# Exploring an antibody interface with a PqqD family protein

The target is a PqqD family protein from Faecalibacterium prausnitzii, possibly one domain of it: MYRLSQDVIVKQRGGIYFGLNMKTGTTYEMNESQFDIVSFFKNDYHSKDELLTYLTSIYDVTSKEIEAEVDFTLNESVSVGLLIEKIAN

The starting binder is an antibody Fv with heavy and light variable domains: VH: QVQLVQSGAEVKKPGASVKVSCKASGYTSFGDYINWVRQAPGQGLEWMGNISIYRPETNYNEKFKNRVTMTRDTSTSTVYMELSSLRSEDTAVYYCARNDVYGFGYWGQGTLVTVSS VL: DIVMTQSPDSLAVSLGERATINCKSSQSLLDSDINKNFLTWYQQKPGQPPKLLIYWASTRASGVPDRFSGSGSGTDFTLTISSLQAEDVAVYYCQNPYGEPSTFGGGTKVEIK

The predicted pose of the binder on its target:
Amino acid sequence: MYRLSQDVIVKQRGGIYFGLNMKTGTTYEMNESQFDIVSFFKNDYHSKDELLTYLTSIYDVTSKEIEAEVDFTLNESVSVGLLIEKIAN
Amino acid sequence: QVQLVQSGAEVKKPGASVKVSCKASGYTSFGDYINWVRQAPGQGLEWMGNISIYRPETNYNEKFKNRVTMTRDTSTSTVYMELSSLRSEDTAVYYCARNDVYGFGYWGQGTLVTVSS
Amino acid sequence: DIVMTQSPDSLAVSLGERATINCKSSQSLLDSDINKNFLTWYQQKPGQPPKLLIYWASTRASGVPDRFSGSGSGTDFTLTISSLQAEDVAVYYCQNPYGEPSTFGGGTKVEIK
Repeated sequence: MYRLSQDVIVKQRGGIYFGLNMKTGTTYEMNESQFDIVSFFKNDYHSKDELLTYLTSIYDVTSKEIEAEVDFTLNESVSVGLLIEKIAN
Repeated sequence: QVQLVQSGAEVKKPGASVKVSCKASGYTSFGDYINWVRQAPGQGLEWMGNISIYRPETNYNEKFKNRVTMTRDTSTSTVYMELSSLRSEDTAVYYCARNDVYGFGYWGQGTLVTVSS
Repeated sequence: DIVMTQSPDSLAVSLGERATINCKSSQSLLDSDINKNFLTWYQQKPGQPPKLLIYWASTRASGVPDRFSGSGSGTDFTLTISSLQAEDVAVYYCQNPYGEPSTFGGGTKVEIK
């Protein structure tokens, strides 16, 4: 389960996608798919499976084709403090 | 490493169409956009538009909107740019370039399109 | 459309001397939310595609020598080559990469004097 950090806002301006940590001023530059991934978690905790279902609804891909990139993006986003991971009970 | 490989040079007559391909290989993101930029001989760079490889999203420069069509083949990570109603002033090198947060960091080798009577 | 105006059109500089290229945009390229200017510089040698040199007005791309620097904000930007080398002979372009449409400056040809 993942959620966007409560300190981070995500924004798009034209072809530019970024996150801003409102507390530290740190910026997180990203491409469109990275933005779609982190924005999915904006308002609440969601699972990776919910994310994959969403992404395959807006991209012409299968879950298998994107799972490695999704895993990498989720892990990096947690590592840099963009996303927060919640361990399932 | 990202590579963008374009189709070969084309010679066309006025009024014809040309379709140039750009195949992305190496590390590619399903969020990638491919831009098309042309350069007439001895002239500067002109952005024509872009297309997402993996979703139905295309953005055209209004200058070309009625003559350009960009399409994609997700199975081969290939995008295409077709320019119709060709004129002598469309003679140019046509580049594809990958769009990221830094700008156009990766460019294809270019495709010379010559329009002559 | 954001018009990108470069000056001069051409520039001849002695080896080891400073080359200065200016770029002016018709609208501000500064994003006030993240305090970054979305202005990119490219180098293009004959028969080659452009090579990205500087992004966000002042950040050097990986592998670009530190004699290349970018400065400016808002509508006025400068690319500086602090000590011109023979391999720096090229045409240089500024770009608004994320405009609708994206637009390039007209280019500045840099030559050895």

Residues are numbered sequentially along each chain, not by an antibody convention. Every structure and binding outcome here is a computed prediction, not a measurement.

The heavy chain faces a largely helical, acidic part of the target. Heavy Phe30 in CDR-H1 nestles among target Tyr59, Ile66, Glu69 and Val70, while heavy Arg55 in CDR-H2 forms salt bridges with target Glu32 and Asp36. The light chain covers a neighbouring set of strands, where the target presents basic Lys11 and Arg13 beside hydrophobic Ile16 and Phe18.

Each variant is built on, and compared with, the best design so far, called the template.

## 1. Heavy S52L

The predicted verdict on heavy S52L is improved binding, and this variant becomes the template. Heavy Ser52, in CDR-H2, has no consistent contact with the target, and leucine only grazes target Glu32. Nearby, heavy Gly31 gains a backbone hydrogen bond with that glutamate, while heavy Tyr33 loses its hydrogen bond and packing there. With so little direct contact, leucine may help by changing how the neighbouring loops sit.

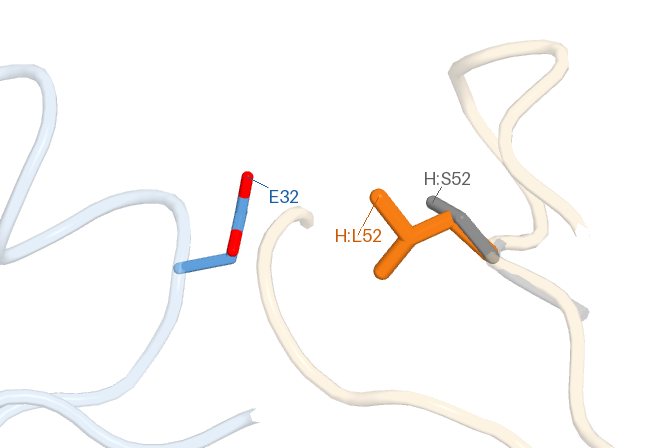
Heavy S52L beside target Glu32, with the old side chain in gray, the new one in orange and the target in blue. Throughout, dashed lines are the polar contacts of just the one model drawn; the text follows the consensus of the predictions, so the two can differ.

## 2. Heavy Y33F

Compared with the template, heavy Y33F produces equivalent predicted binding and is not kept. Heavy Tyr33, in CDR-H1, now only brushes target Gly15 and Glu32, and phenylalanine still brushes Glu32. The hydroxyl that distinguishes the two rings seems to contribute little here.

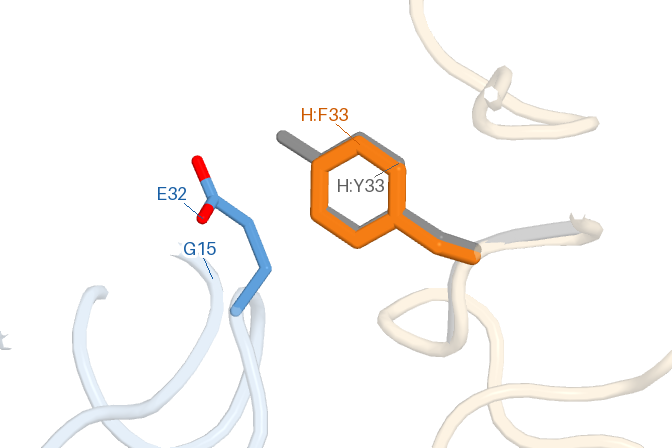
Heavy Y33F with target Gly15 and Glu32.

## 3. Heavy D32Y

Carrying heavy D32Y, the modelled complex appears less stable than the template, which stays. Heavy Asp32 in CDR-H1 hydrogen bonds to target Asn31, whereas tyrosine simply rests against it. Next door, the backbone of heavy Gly31 loses its bond to target Ser33. The bulky ring probably disturbs a close polar fit that the short carboxylate allows.

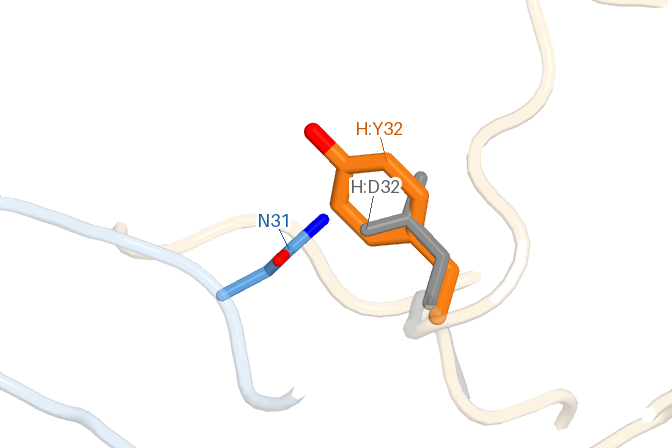
Heavy D32Y with target Asn31.

## 4. Heavy G31Q

With heavy G31Q, predicted binding moves sharply downward, and the mutation is dropped. Heavy Gly31 uses its backbone to hydrogen bond with target Ser33 and the backbone of target Glu32. Glutamine instead leans on target Asn31, and the whole binder shifts. Heavy Ser29 loses its bonds to target Asn31 and Glu69, and new packing elsewhere does not compensate. Having no side chain may be what lets glycine bring CDR-H1 so close to the helix.

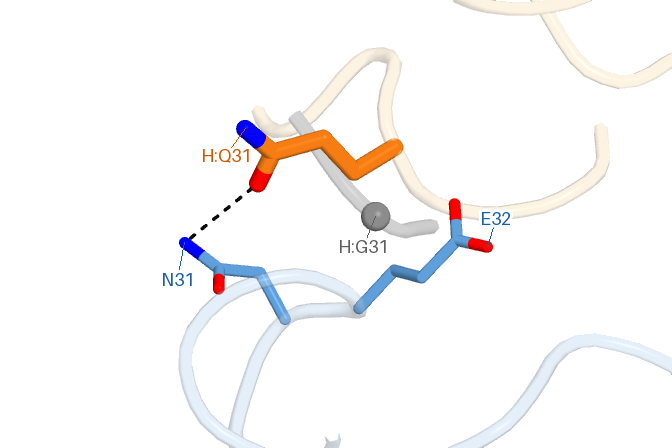
Heavy G31Q with target Asn31 and Glu32, the old binder overlaid on the new pose.

## 5. Heavy R55Y + heavy V101Y

The heavy R55Y + heavy V101Y variant is predicted to bind less strongly than the template and is set aside. Heavy Tyr55 still lies against target Ile58 and Tyr59, but its neutral ring cannot replace the arginine's salt bridges to target Glu32 and Asp36. In CDR-H3, heavy Tyr101 meets target Glu29 and Met30, as valine does. The lost charge is the likelier cause, although the paired mutations cannot be separated.

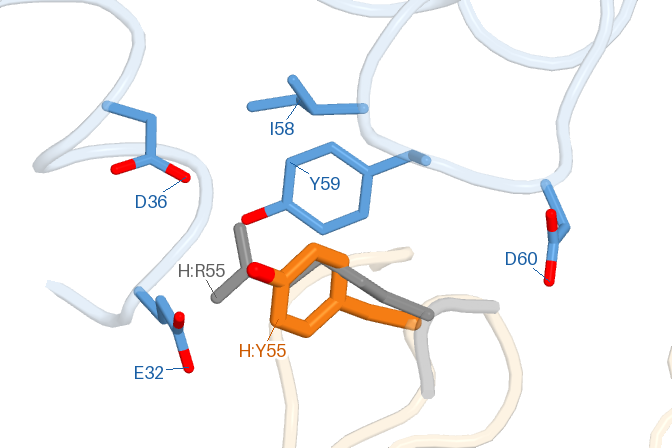
Heavy R55Y with target Glu32, Asp36, Ile58, Tyr59 and Asp60.

## 6. Heavy Y33F + heavy P56A

Heavy Y33F + heavy P56A amounts to a neutral change in predicted binding, so the template stands. Heavy Phe33 settles against target Glu32 more fully than the tyrosine, while alanine gives up the faint contact between heavy Pro56, in CDR-H2, and target Asp60. Some light chain contacts also rearrange. Neither the hydroxyl nor the proline looks essential.

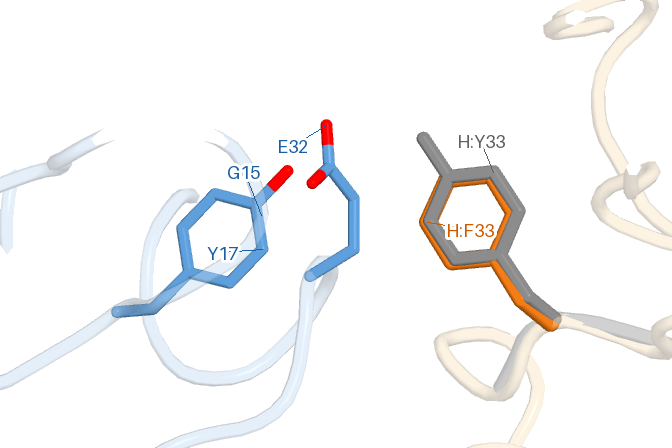
Heavy Y33F with target Gly15, Tyr17 and Glu32.

## 7. Heavy G31S

The computed verdict on heavy G31S is greatly worsened binding, and glycine stays. The variant cannot be placed reliably on the target, so its contacts are unknown. As with glutamine, a plausible reading is that a side chain, even a small one, interferes with the backbone's approach to target Glu32 and Ser33.

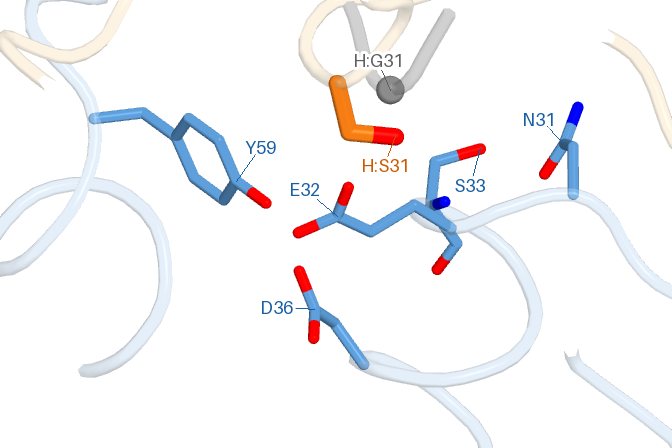
Heavy G31S with target Asn31, Glu32, Ser33, Asp36 and Tyr59.

## 8. Heavy L52G

Against the template, heavy L52G produces looser predicted binding and is discarded. The leucine's glancing contact with target Glu32 disappears. So do the hydrogen bonds from heavy Gly31 to target Glu32 and Ser33, and from heavy Asp32 to target Asn31. Leucine outperforms both serine and glycine, which suggests that its bulk supports the placement of CDR-H1.

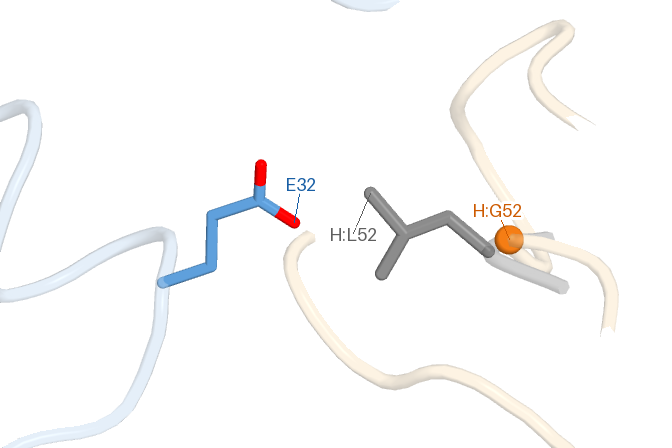
Heavy L52G with target Glu32.

## 9. Heavy Y33G + light F38L

With heavy Y33G + light F38L, the modelled complex appears less stable, and neither mutation is kept. Heavy Gly33 loses the tyrosine's slight contact with the target. In CDR-L1, light Phe38 rests on target Arg13 and Phe18, but leucine reaches only Arg13. Heavy Gly31 and Asp32 also lose their hydrogen bonds to the target. Removing either aromatic ring could be responsible.

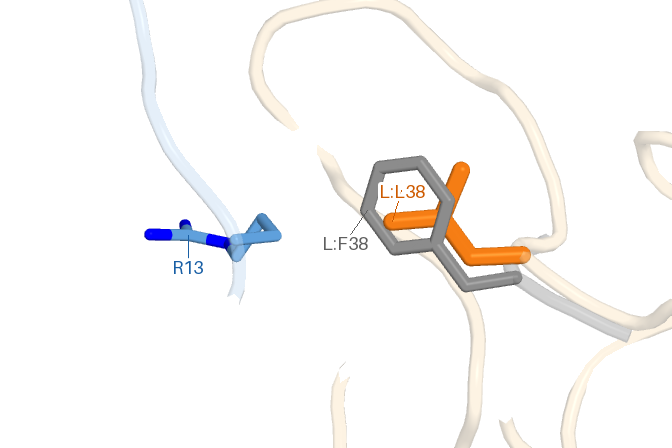
Light F38L with target Arg13, the old binder overlaid on the new pose.

## 10. Heavy Y33R

Heavy Y33R moves predicted binding in neither direction, leaving the template unchanged. Arginine forms a salt bridge with target Glu32, which the tyrosine only skims. However, that glutamate loses its backbone bond with heavy Gly31 and its packing with heavy Arg55, and heavy Asp32 lets go of target Asn31. The gains and losses may simply cancel.

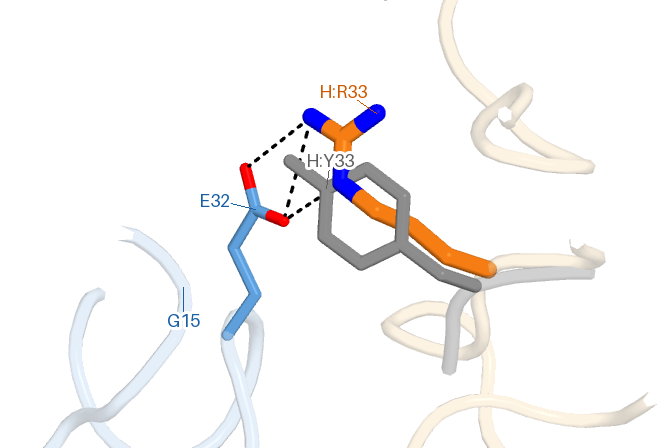
Heavy Y33R with target Gly15 and Glu32.

## 11. Heavy R55K + light E100R

The heavy R55K + light E100R variant is expected to bind more strongly than the template, and it takes over that role. Heavy Lys55 preserves the salt bridges to target Glu32 and Asp36 and the contact with target Tyr59, though it packs less widely than arginine. In CDR-L3, light Glu100 has no regular partner, whereas arginine just reaches target Gly14, Gly15 and Tyr17.

Elsewhere, heavy Tyr33 regains its bond to target Glu32, and light chain contacts are both made and broken. These changes do not clearly explain the gain, and neither mutation can take sole credit.

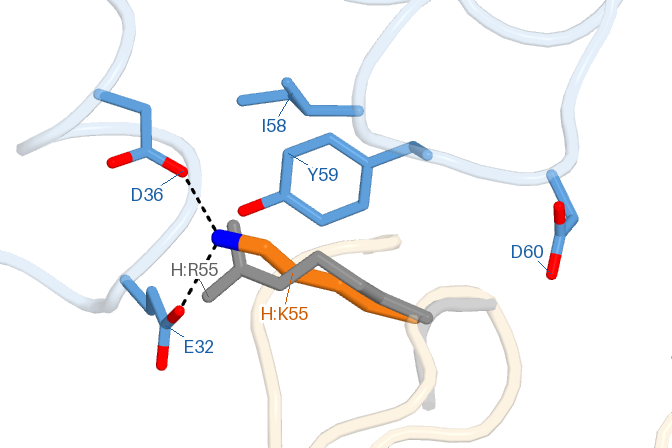
Heavy R55K with target Glu32, Asp36, Ile58, Tyr59 and Asp60.

## 12. Heavy K55H

Heavy K55H is a setback for predicted binding, so lysine remains. Histidine stays against target Tyr59 and hydrogen bonds to the backbone of target Ile58, but the salt bridges to target Glu32 and Asp36 vanish. It is shorter than lysine and mostly uncharged at neutral pH. This single mutation supports the idea that the acidic patch needs a long, positive side chain.

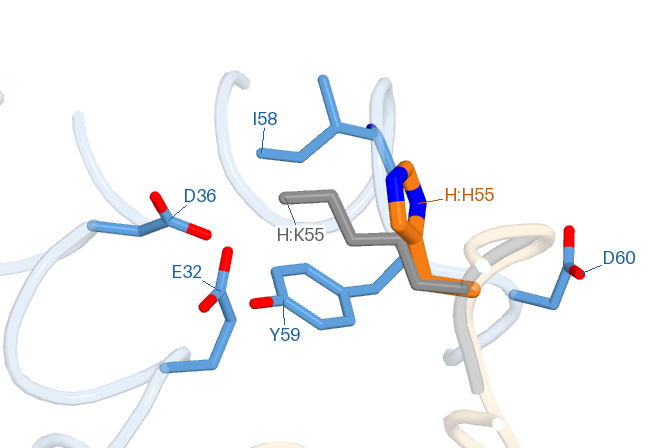
Heavy K55H with target Glu32, Asp36, Ile58, Tyr59 and Asp60.

## 13. Heavy Y54Q

For heavy Y54Q, the predicted verdict is worsened binding, and the template holds. At this CDR-H2 position, both residues form a backbone hydrogen bond with target Asp60 and lie against target Val61, so the contacts do not explain the loss. Perhaps the broad, rigid ring covers the valine better than a flexible amide does.

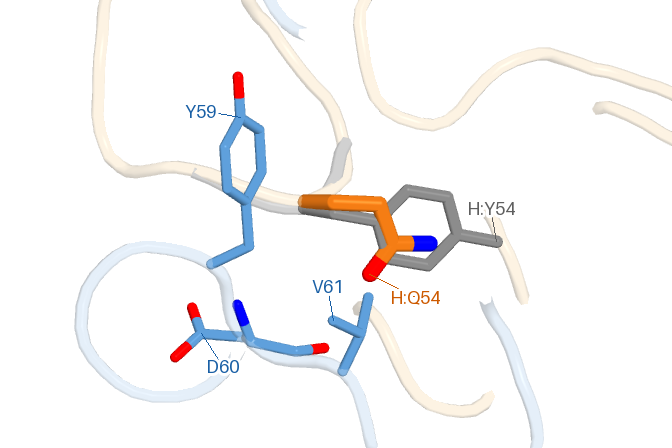
Heavy Y54Q with target Tyr59, Asp60 and Val61.

## 14. Heavy K55R + light D31E

Relative to the template, heavy K55R + light D31E produces equivalent computed binding and is not carried forward. Heavy Arg55 has the same partners as lysine: target Glu32, Asp36 and Tyr59. In CDR-L1, light Glu31 keeps the aspartate's salt bridge to target Arg13 and its contact with target Phe18, adding some packing against Arg13. Both swaps conserve charge, which probably explains why the pair is tolerated.

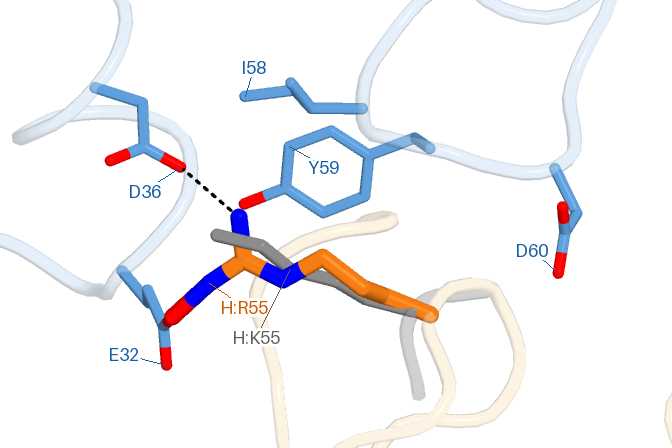
Heavy K55R with target Glu32, Asp36, Ile58, Tyr59 and Asp60.

## 15. Heavy F30Y

Carrying heavy F30Y, the predicted complex appears less stable than the template, so phenylalanine stays. Tyrosine sits among the same target residues, Ser33, Tyr59, Ile66 and Glu69, but the hydrogen bond from its backbone to Glu69 is missing. The added hydroxyl may fit poorly in this partly hydrophobic pocket and nudge the loop out of position.

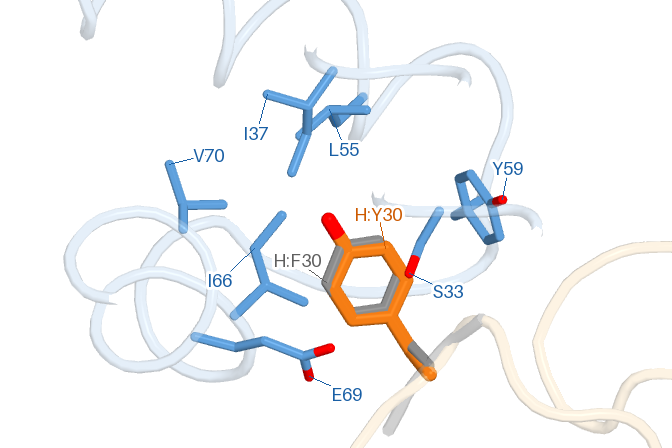
Heavy F30Y among target Ser33, Ile37, Leu55, Tyr59, Ile66, Glu69 and Val70.

## 16. Heavy G31Q + light I34L

Heavy G31Q + light I34L sends predicted binding steeply downward and is dropped. In the template, heavy Gly31 bonds to target Glu32 and Ser33, while light Ile34 in CDR-L1 touches target Phe18 and Thr27. The variant has no dependable bound arrangement to compare. Heavy G31Q is very damaging alone and probably dominates here, so little can be learned about light I34L.

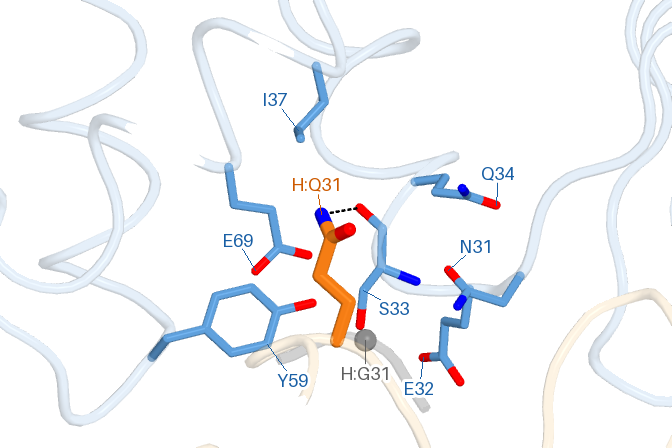
Heavy G31Q with target Asn31, Glu32, Ser33, Gln34, Ile37, Tyr59 and Glu69.

## 17. Light D31E + light G99D

The light D31E + light G99D variant is predicted to bind more strongly and becomes the template. Light Glu31 retains the salt bridge to target Arg13 and the contact with target Phe18. In CDR-L3, light Gly99 makes no lasting contact, but aspartate lies against target Arg13 and forms its own salt bridge with it. The backbone of light Ser28 also gains a hydrogen bond to that arginine.

Since light D31E appears earlier in a neutral pair, light G99D is the likelier contributor, but no variant tests it alone.

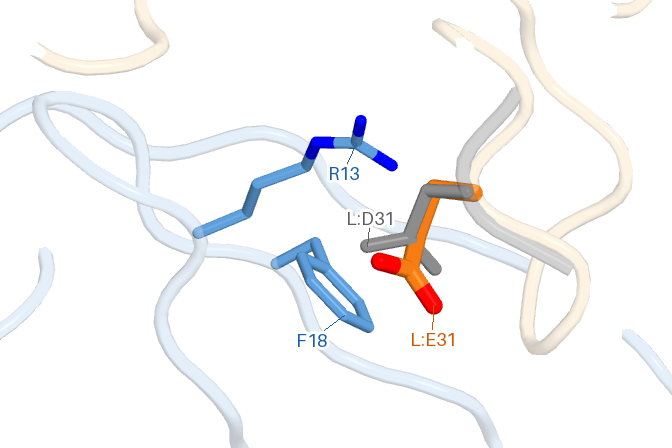
Light D31E with target Arg13 and Phe18.

## The resulting design

Variant 17 is the best design overall, carrying heavy S52L + R55K and light D31E + G99D + E100R. Its predicted binding is far better than that of the starting antibody, and its interface is modelled with confidence.

Its sequence is: VH: QVQLVQSGAEVKKPGASVKVSCKASGYTSFGDYINWVRQAPGQGLEWMGNILIYKPETNYNEKFKNRVTMTRDTSTSTVYMELSSLRSEDTAVYYCARNDVYGFGYWGQGTLVTVSS VL: DIVMTQSPDSLAVSLGERATINCKSSQSLLESDINKNFLTWYQQKPGQPPKLLIYWASTRASGVPDRFSGSGSGTDFTLTISSLQAEDVAVYYCQNPYDRPSTFGGGTKVEIK

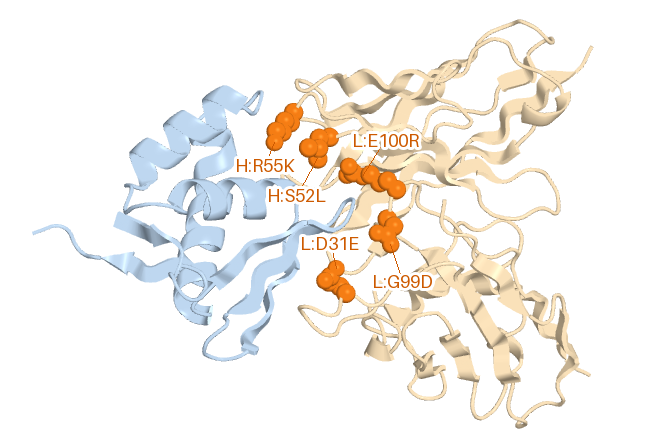
The final complex, with the target in pale blue, the binder in pale orange and side chains that differ from the start as orange spheres.

## What this target wants from a binder

On the helical side, the predictions favor a closely seated CDR-H1: phenylalanine at heavy 30 for the pocket, glycine at heavy 31 for backbone hydrogen bonding, and aspartate at heavy 32 for target Asn31. In CDR-H2, they favor leucine at heavy 52, tyrosine at heavy 54 over target Val61, and lysine or arginine at heavy 55 facing target Glu32 and Asp36. Heavy 33 is more permissive, accepting tyrosine, phenylalanine or arginine.

On the strand side, the favored design surrounds target Arg13 with acidic side chains at light 31 and 99, while light Ile34, Phe38 and Tyr98 cover the patch formed by target Ile16 and Phe18. It also carries arginine at light 100, whose individual contribution is unresolved.

Above all, the predictions argue against replacing heavy Gly31, even with serine. They also disfavor adding a hydroxyl at heavy 30, putting a bulky ring at heavy 32, shrinking heavy 52, removing the ring at heavy 54 and giving up the positive charge at heavy 55.